A nanobody against an Acetobacteraceae monooxygenase

How does a binder cover greasy side chains without stranding the polar and charged groups beside them? That was the problem posed by this site, a patch of helices and strands on an antibiotic biosynthesis monooxygenase from Acetobacteraceae. All structures and changes in binding here came from computation, not from measurement.

Target sequence: MMSEPVYLTAIIEVAPQHADQADRAMQDCIAHSRKEKACQRYFIYRDLEKPGRFVANEIWASSEGLDAHSASPHFQALIATLKTLSAKIEIMKVSPIEPQA

Starting nanobody: QVQLQESGGGSVQPGGSLTLSCAASGYTVSDYANGWFRQAPGKENEGVAAIIALTDFTTYADSVKGRFTISRDNAKDTVYLRMNSLKPEDTAIYYCASARVNLRLVRIDEYWGQGTQVTVSS

Numbering is sequential along each chain, with no antibody scheme. Each design mutated the reference, the best nanobody so far, and was compared with it. Mutated residues always belong to the binder, and the partners they touch to the target.

Design 1. Mutating Thr55 to Ser in CDR2 and Arg104 to Ile in CDR3 appeared to impair predicted binding, and no reliable pose emerged. Thr55 had only grazed Pro73, but Arg104 had formed a salt bridge with Asp67. Isoleucine cannot supply that charge, making it the likelier culprit.

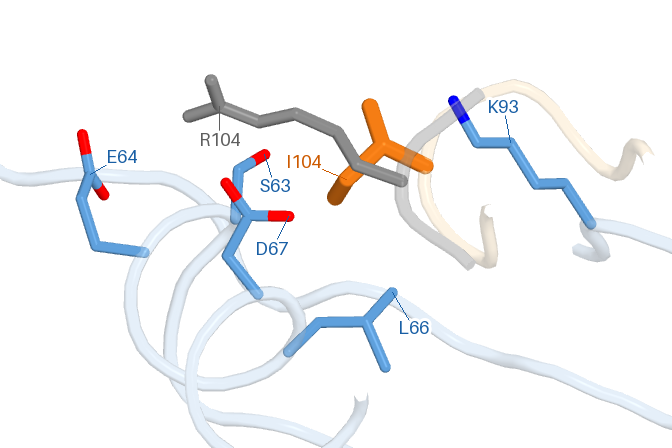
Arg104 to Ile near the target's Ser63, Asp67 and Lys93, with the old side chain gray, the new one orange and target residues blue. Only one of the repeated predictions is pictured each time, with dashes for its possible hydrogen bonds; a bond that most other predictions lack is treated as absent in the text.

Design 2. With Ala50 to Asn in CDR2 and Val106 to Ala in CDR3, the binder was expected to bind more tightly. Asn50 still touched Ala80 and added a hydrogen bond to Thr84. Ala106 kept Ile91 and Lys93 and also met Met92, perhaps by sitting closer to the strand. This became the reference.

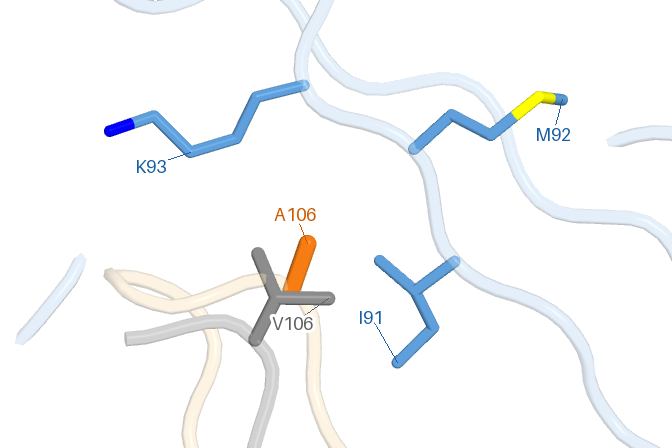
Val106 to Ala beside the target's Ile91, Met92 and Lys93.

Design 3. Carrying Thr55 to Val and Phe57 to Tyr in CDR2, the binder underperformed the reference in predicted binding. Position 55 let go of Pro73. Tyr57 stayed on Ala77 but traded contact with Ala80 for a hydrogen bond to Thr81, which apparently did not offset the losses.

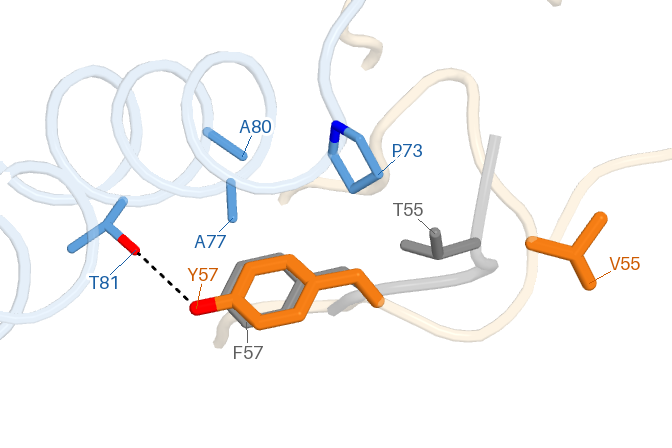
Phe57 to Tyr and Thr55 to Val, with the target's Pro73, Ala77, Ala80 and Thr81.

Design 4. The mutations Ala53 to Leu and Thr55 to Asn tightened the modeled grip, and both were kept. The contacts offered little explanation: neither residue at 53 held the target steadily, and Asn55 only brushed Pro73, where threonine had packed. The binder's Ile52 did gain contact with Ala80.

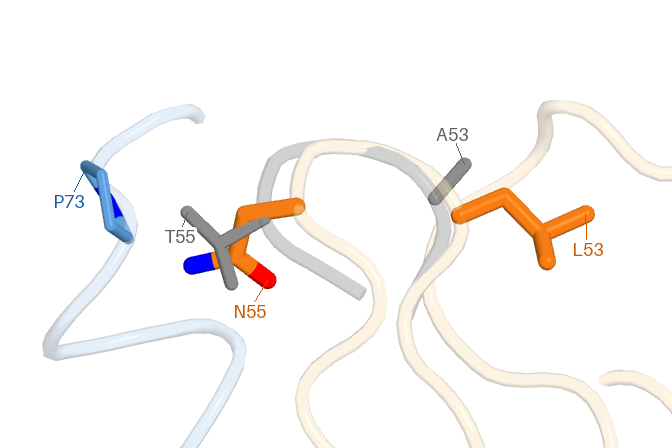
Thr55 to Asn and Ala53 to Leu, with the target's Pro73.

Design 5. Modeled alone, Leu54 to Gly appeared to weaken binding. Leucine had rested on Pro73 and Gln76, whereas glycine made no lasting contact, and the binder's Ile52 lost Ala77. Removing the side chain probably cost packing and may have made CDR2 floppier.

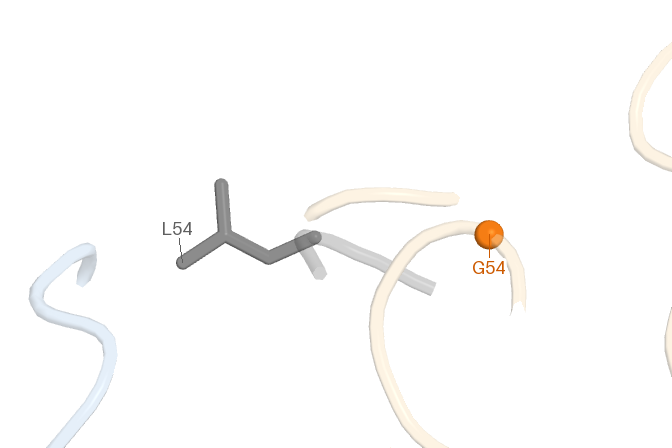
Leu54 to Gly, with the old binder laid onto the new pose and no target residue near enough to draw.

Design 6. With Tyr32 to Glu in CDR1 and Val101 to Leu in CDR3, much weaker binding was expected. Glu32 scarcely reached Gln76, against which the tyrosine ring had lain. Leu101 kept Ile79 but exchanged Phe75 for Ile91. Either loss could have mattered.

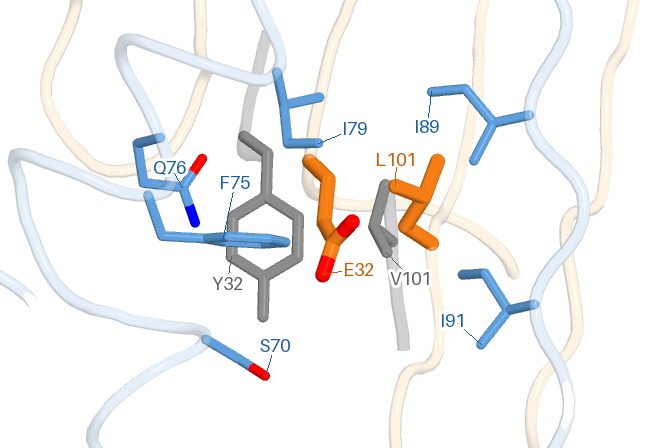
Val101 to Leu and Tyr32 to Glu, with the target's Phe75, Gln76, Ile79 and Ile91.

Design 7. The binder bearing Ile52 to Leu and Leu103 to Arg fell far below the reference in predicted binding, with no dependable pose. Ile52 had touched Gln76, Ala77 and Ala80, while Leu103 had nestled among Leu8, Leu66, Ser70, Phe75 and Ile91. Burying a charge in that largely oily pocket was the more plausible problem.

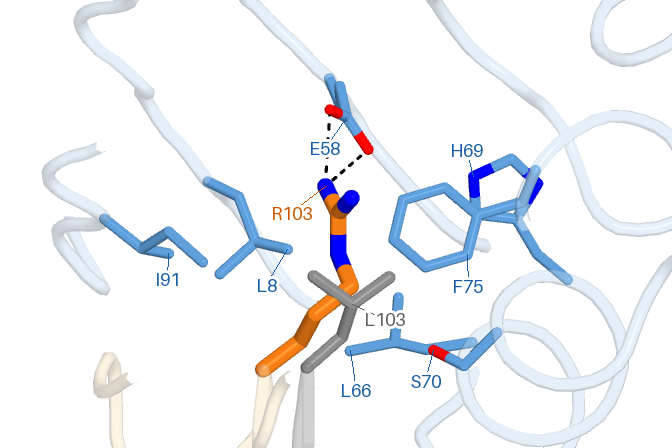
Leu103 to Arg among the target's Leu8, Leu66, Phe75 and Ile91.

Design 8. Changing Tyr32 to Phe and Ala106 to Ile greatly loosened the computed grip and left the pose uncertain. Tyr32 had packed against Gln76, and Ala106 against Ile91. Isoleucine may have crowded the target's strand, though the missing tyrosine hydroxyl could also have contributed.

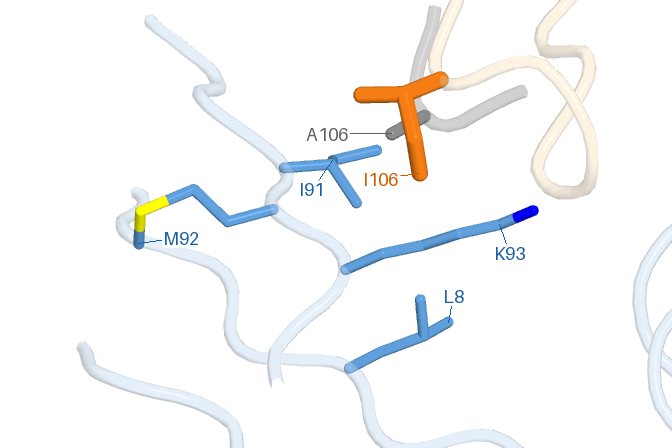
Ala106 to Ile beside the target's Ile91, Met92 and Lys93.

Design 9. In the model, Thr59 to Leu in CDR2 appeared to impair binding severely. Threonine had touched Thr81 and Thr84; leucine touched Ala80 and Thr81, while the binder's Asn50 lost Ala80 and its Ile52 lost Ala77. The larger side chain seemed to displace its neighbors from the helix.

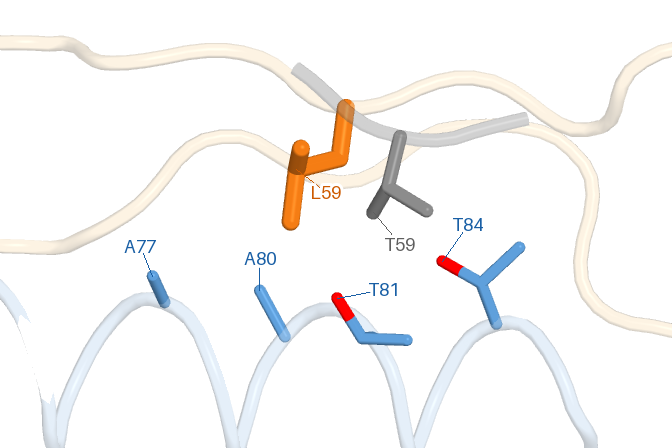
Thr59 to Leu, with the target's Ala80, Thr81 and Thr84.

Design 10. With Phe57 to Thr and Ala99 to Arg, the binder was expected to bind far less tightly. Thr57 lost the ring's contact with Ala77. In CDR3, Ala99 had sat against Lys83, and arginine put a second positive charge there, probably adding repulsion to the lost packing.

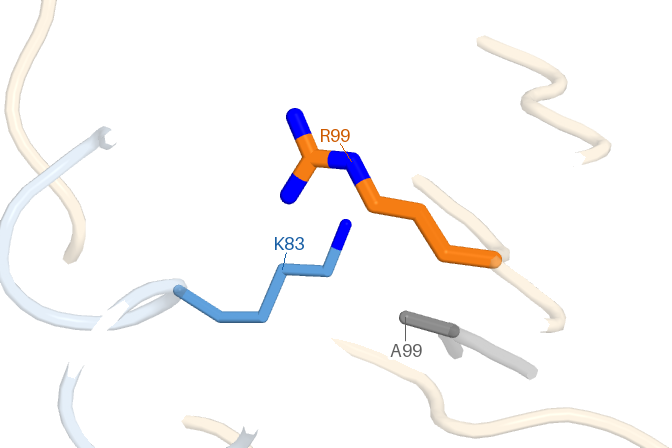
Ala99 to Arg next to the target's Lys83.

Design 11. Carrying only Glu110 to Trp in CDR3, the binder badly underperformed the reference in predicted binding and had no trustworthy pose. Glutamate had formed a salt bridge with Lys83. A bulky, neutral ring evidently could not stand in for that charge pair.

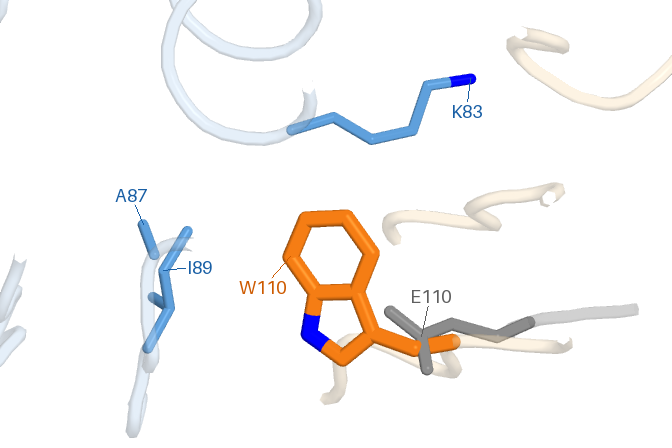
Glu110 to Trp, with the target's Lys83, Ala87 and Ile89.

Design 12. Mutating Ala33 to Ile in CDR1 and Leu53 back to Ala strengthened the predicted hold. Ile33 extended beyond Ala80 to Ile79, covering more nonpolar surface. Ala53 made a backbone hydrogen bond to Gln76, where leucine had made no stable contact. Either could have helped, and both entered the reference.

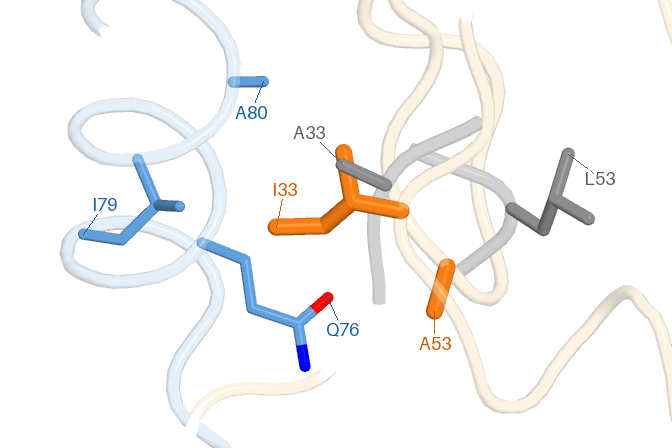
Ala33 to Ile and Leu53 to Ala, with the target's Gln76, Ile79 and Ala80.

Design 13. Modeled together, Asn50 to Ala and Glu110 to Tyr appeared to weaken binding sharply. Ala50 kept Ala80 but could not hydrogen-bond to Thr84, and Tyr110 merely leaned on Lys83 where there had been a salt bridge. Packing alone seemed a poor replacement for these polar links.

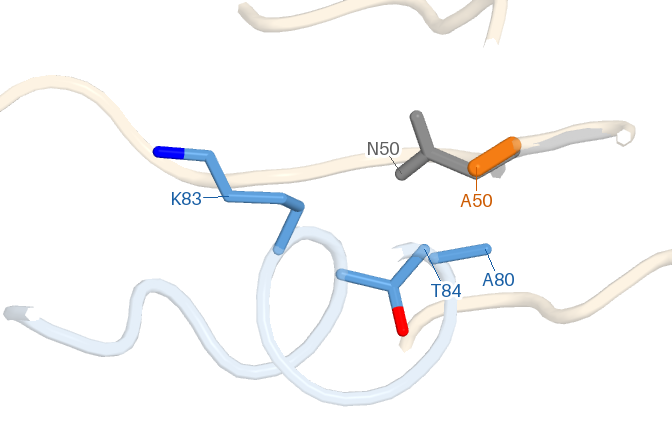
Asn50 to Ala near the target's Ala80, Lys83 and Thr84.

Design 14. With Val101 to Leu and Ala106 to Asn, a far weaker hold was expected. Leu101 kept Phe75 but lost Ile79 and a backbone hydrogen bond to Ser70. Asn106 lost Met92, and the binder's Ile108 left Ile91. Larger residues may have pushed CDR3 out of its close fit.

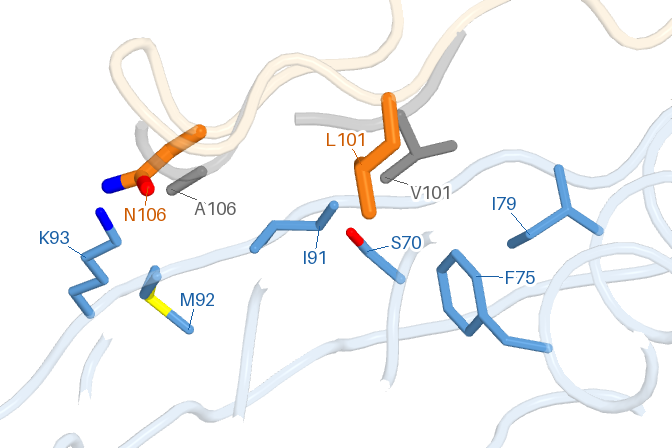
Val101 to Leu and Ala106 to Asn, with the target's Ser70, Phe75, Ile79 and Met92.

Design 15. The binder with Asn50 to Thr and Leu103 to Met trailed the reference widely in predicted binding. The local contacts did not explain this: Thr50 kept the hydrogen bond to Thr84 and added one to Ala80's backbone, and Met103 touched the same pocket residues as leucine. Elsewhere, the binder's Ala99, Ala106 and Ile108 lost packing, hinting that CDR3 had shifted.

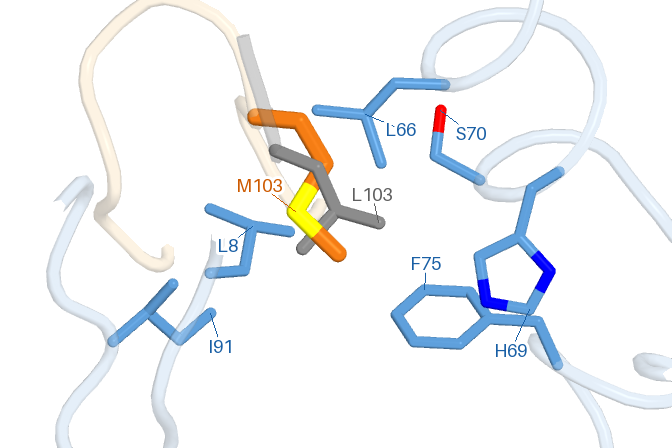
Leu103 to Met among the target's Leu8, Leu66, Phe75 and Ile91.

Design 16. The single mutation Ile52 to Ala tightened the computed grip and was carried forward. Alanine preserved the contact with Gln76, while the binder's Ala53 gained packing on Gln76 and its Leu54 reached Ala71. Less bulk probably let CDR2 settle against the target.

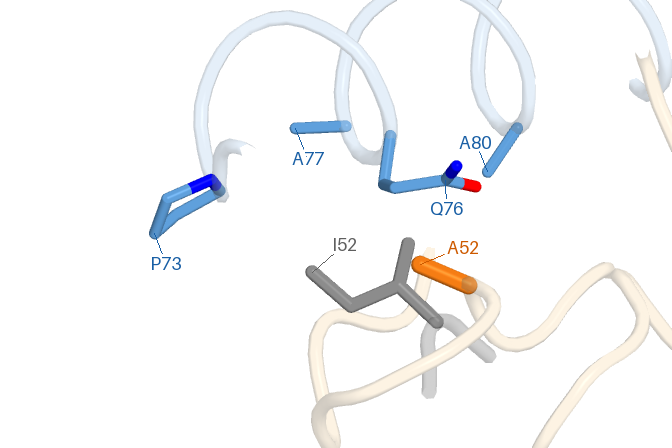
Ile52 to Ala, with the target's Pro73, Gln76, Ala77 and Ala80.

Design 17. Combining Asn50 to Ala with Phe57 to Thr appeared to impair modeled binding greatly. Position 50 lost its hydrogen bond to Thr84, and Thr57 offered Ala77 a smaller surface than the ring had. Framework hydrogen bonds also vanished, from the binder's Gly47 to Ser86 and its Asp62 to Gln21.

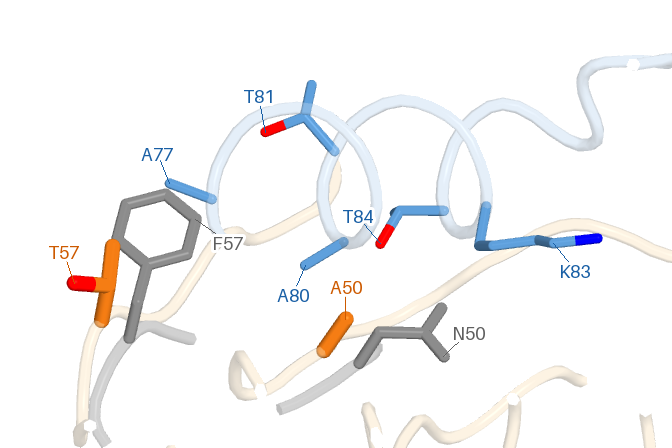
Asn50 to Ala and Phe57 to Thr, with the target's Ala77, Ala80 and Thr84.

Design 18. With Asn50 to Ala and Ala106 to Gly, the binder was expected to bind less tightly. Thr84 lost its hydrogen bonds from the binder's positions 50 and 59. Gly106 only skimmed Ile91, whereas alanine had packed on Ile91, Met92 and Lys93, suggesting that the methyl group was useful.

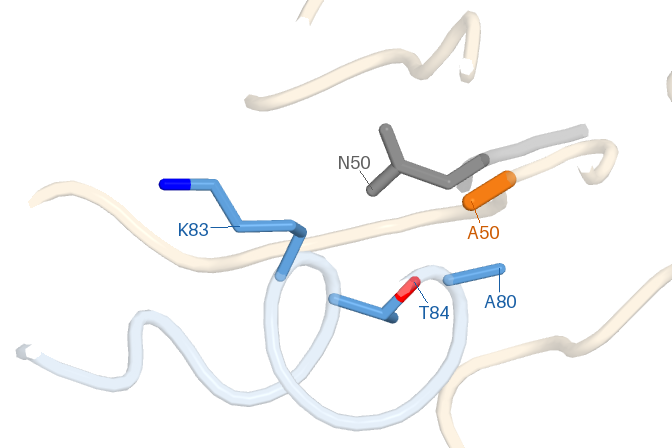
Asn50 to Ala beside the target's Ala80, Lys83 and Thr84.

Design 16 was the best overall, with a confidently modeled interface and far better predicted binding than the start. It retained Ala33 to Ile, Ala50 to Asn, Ile52 to Ala, Thr55 to Asn and Val106 to Ala.

Final nanobody: QVQLQESGGGSVQPGGSLTLSCAASGYTVSDYINGWFRQAPGKENEGVANIAALNDFTTYADSVKGRFTISRDNAKDTVYLRMNSLKPEDTAIYYCASARVNLRLARIDEYWGQGTQVTVSS

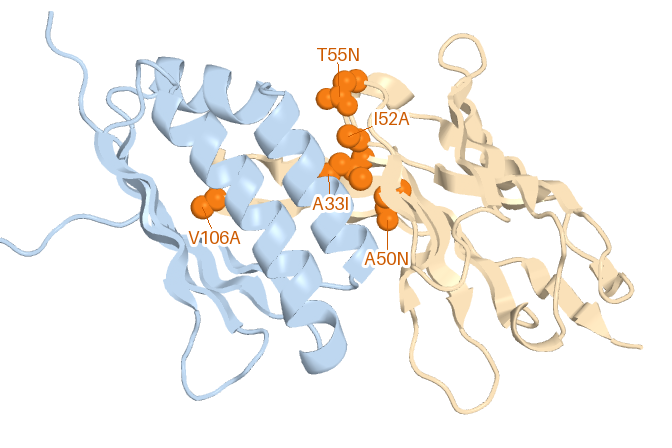
The final complex, with the target pale blue, the binder pale orange and side chains that differ from the start as orange spheres.

The predictions favored a nonpolar core flanked by matched charges. In CDR3, that meant Leu103 in the pocket around the target's Leu66, Phe75 and Ile91, compact Val101 on Phe75 and Ile79, and small Ala106 against the strand. The binder's Arg104 paired with the target's Asp67, and its Glu110 with Lys83. Along the target's helix, the favored binder offered hydrophobic Ile33 and Phe57, hydrogen bonds from Asn50 and Thr59 to Thr84, and little bulk at position 52.

The clearest things to avoid, each tested alone, were stripping the side chain from binder position 54, enlarging 59 to leucine and replacing the acid at 110 with a bulky ring. Paired mutations argued, less directly, against charge in the pocket, a positive residue beside the target's Lys83, and larger side chains at binder positions 101 and 106.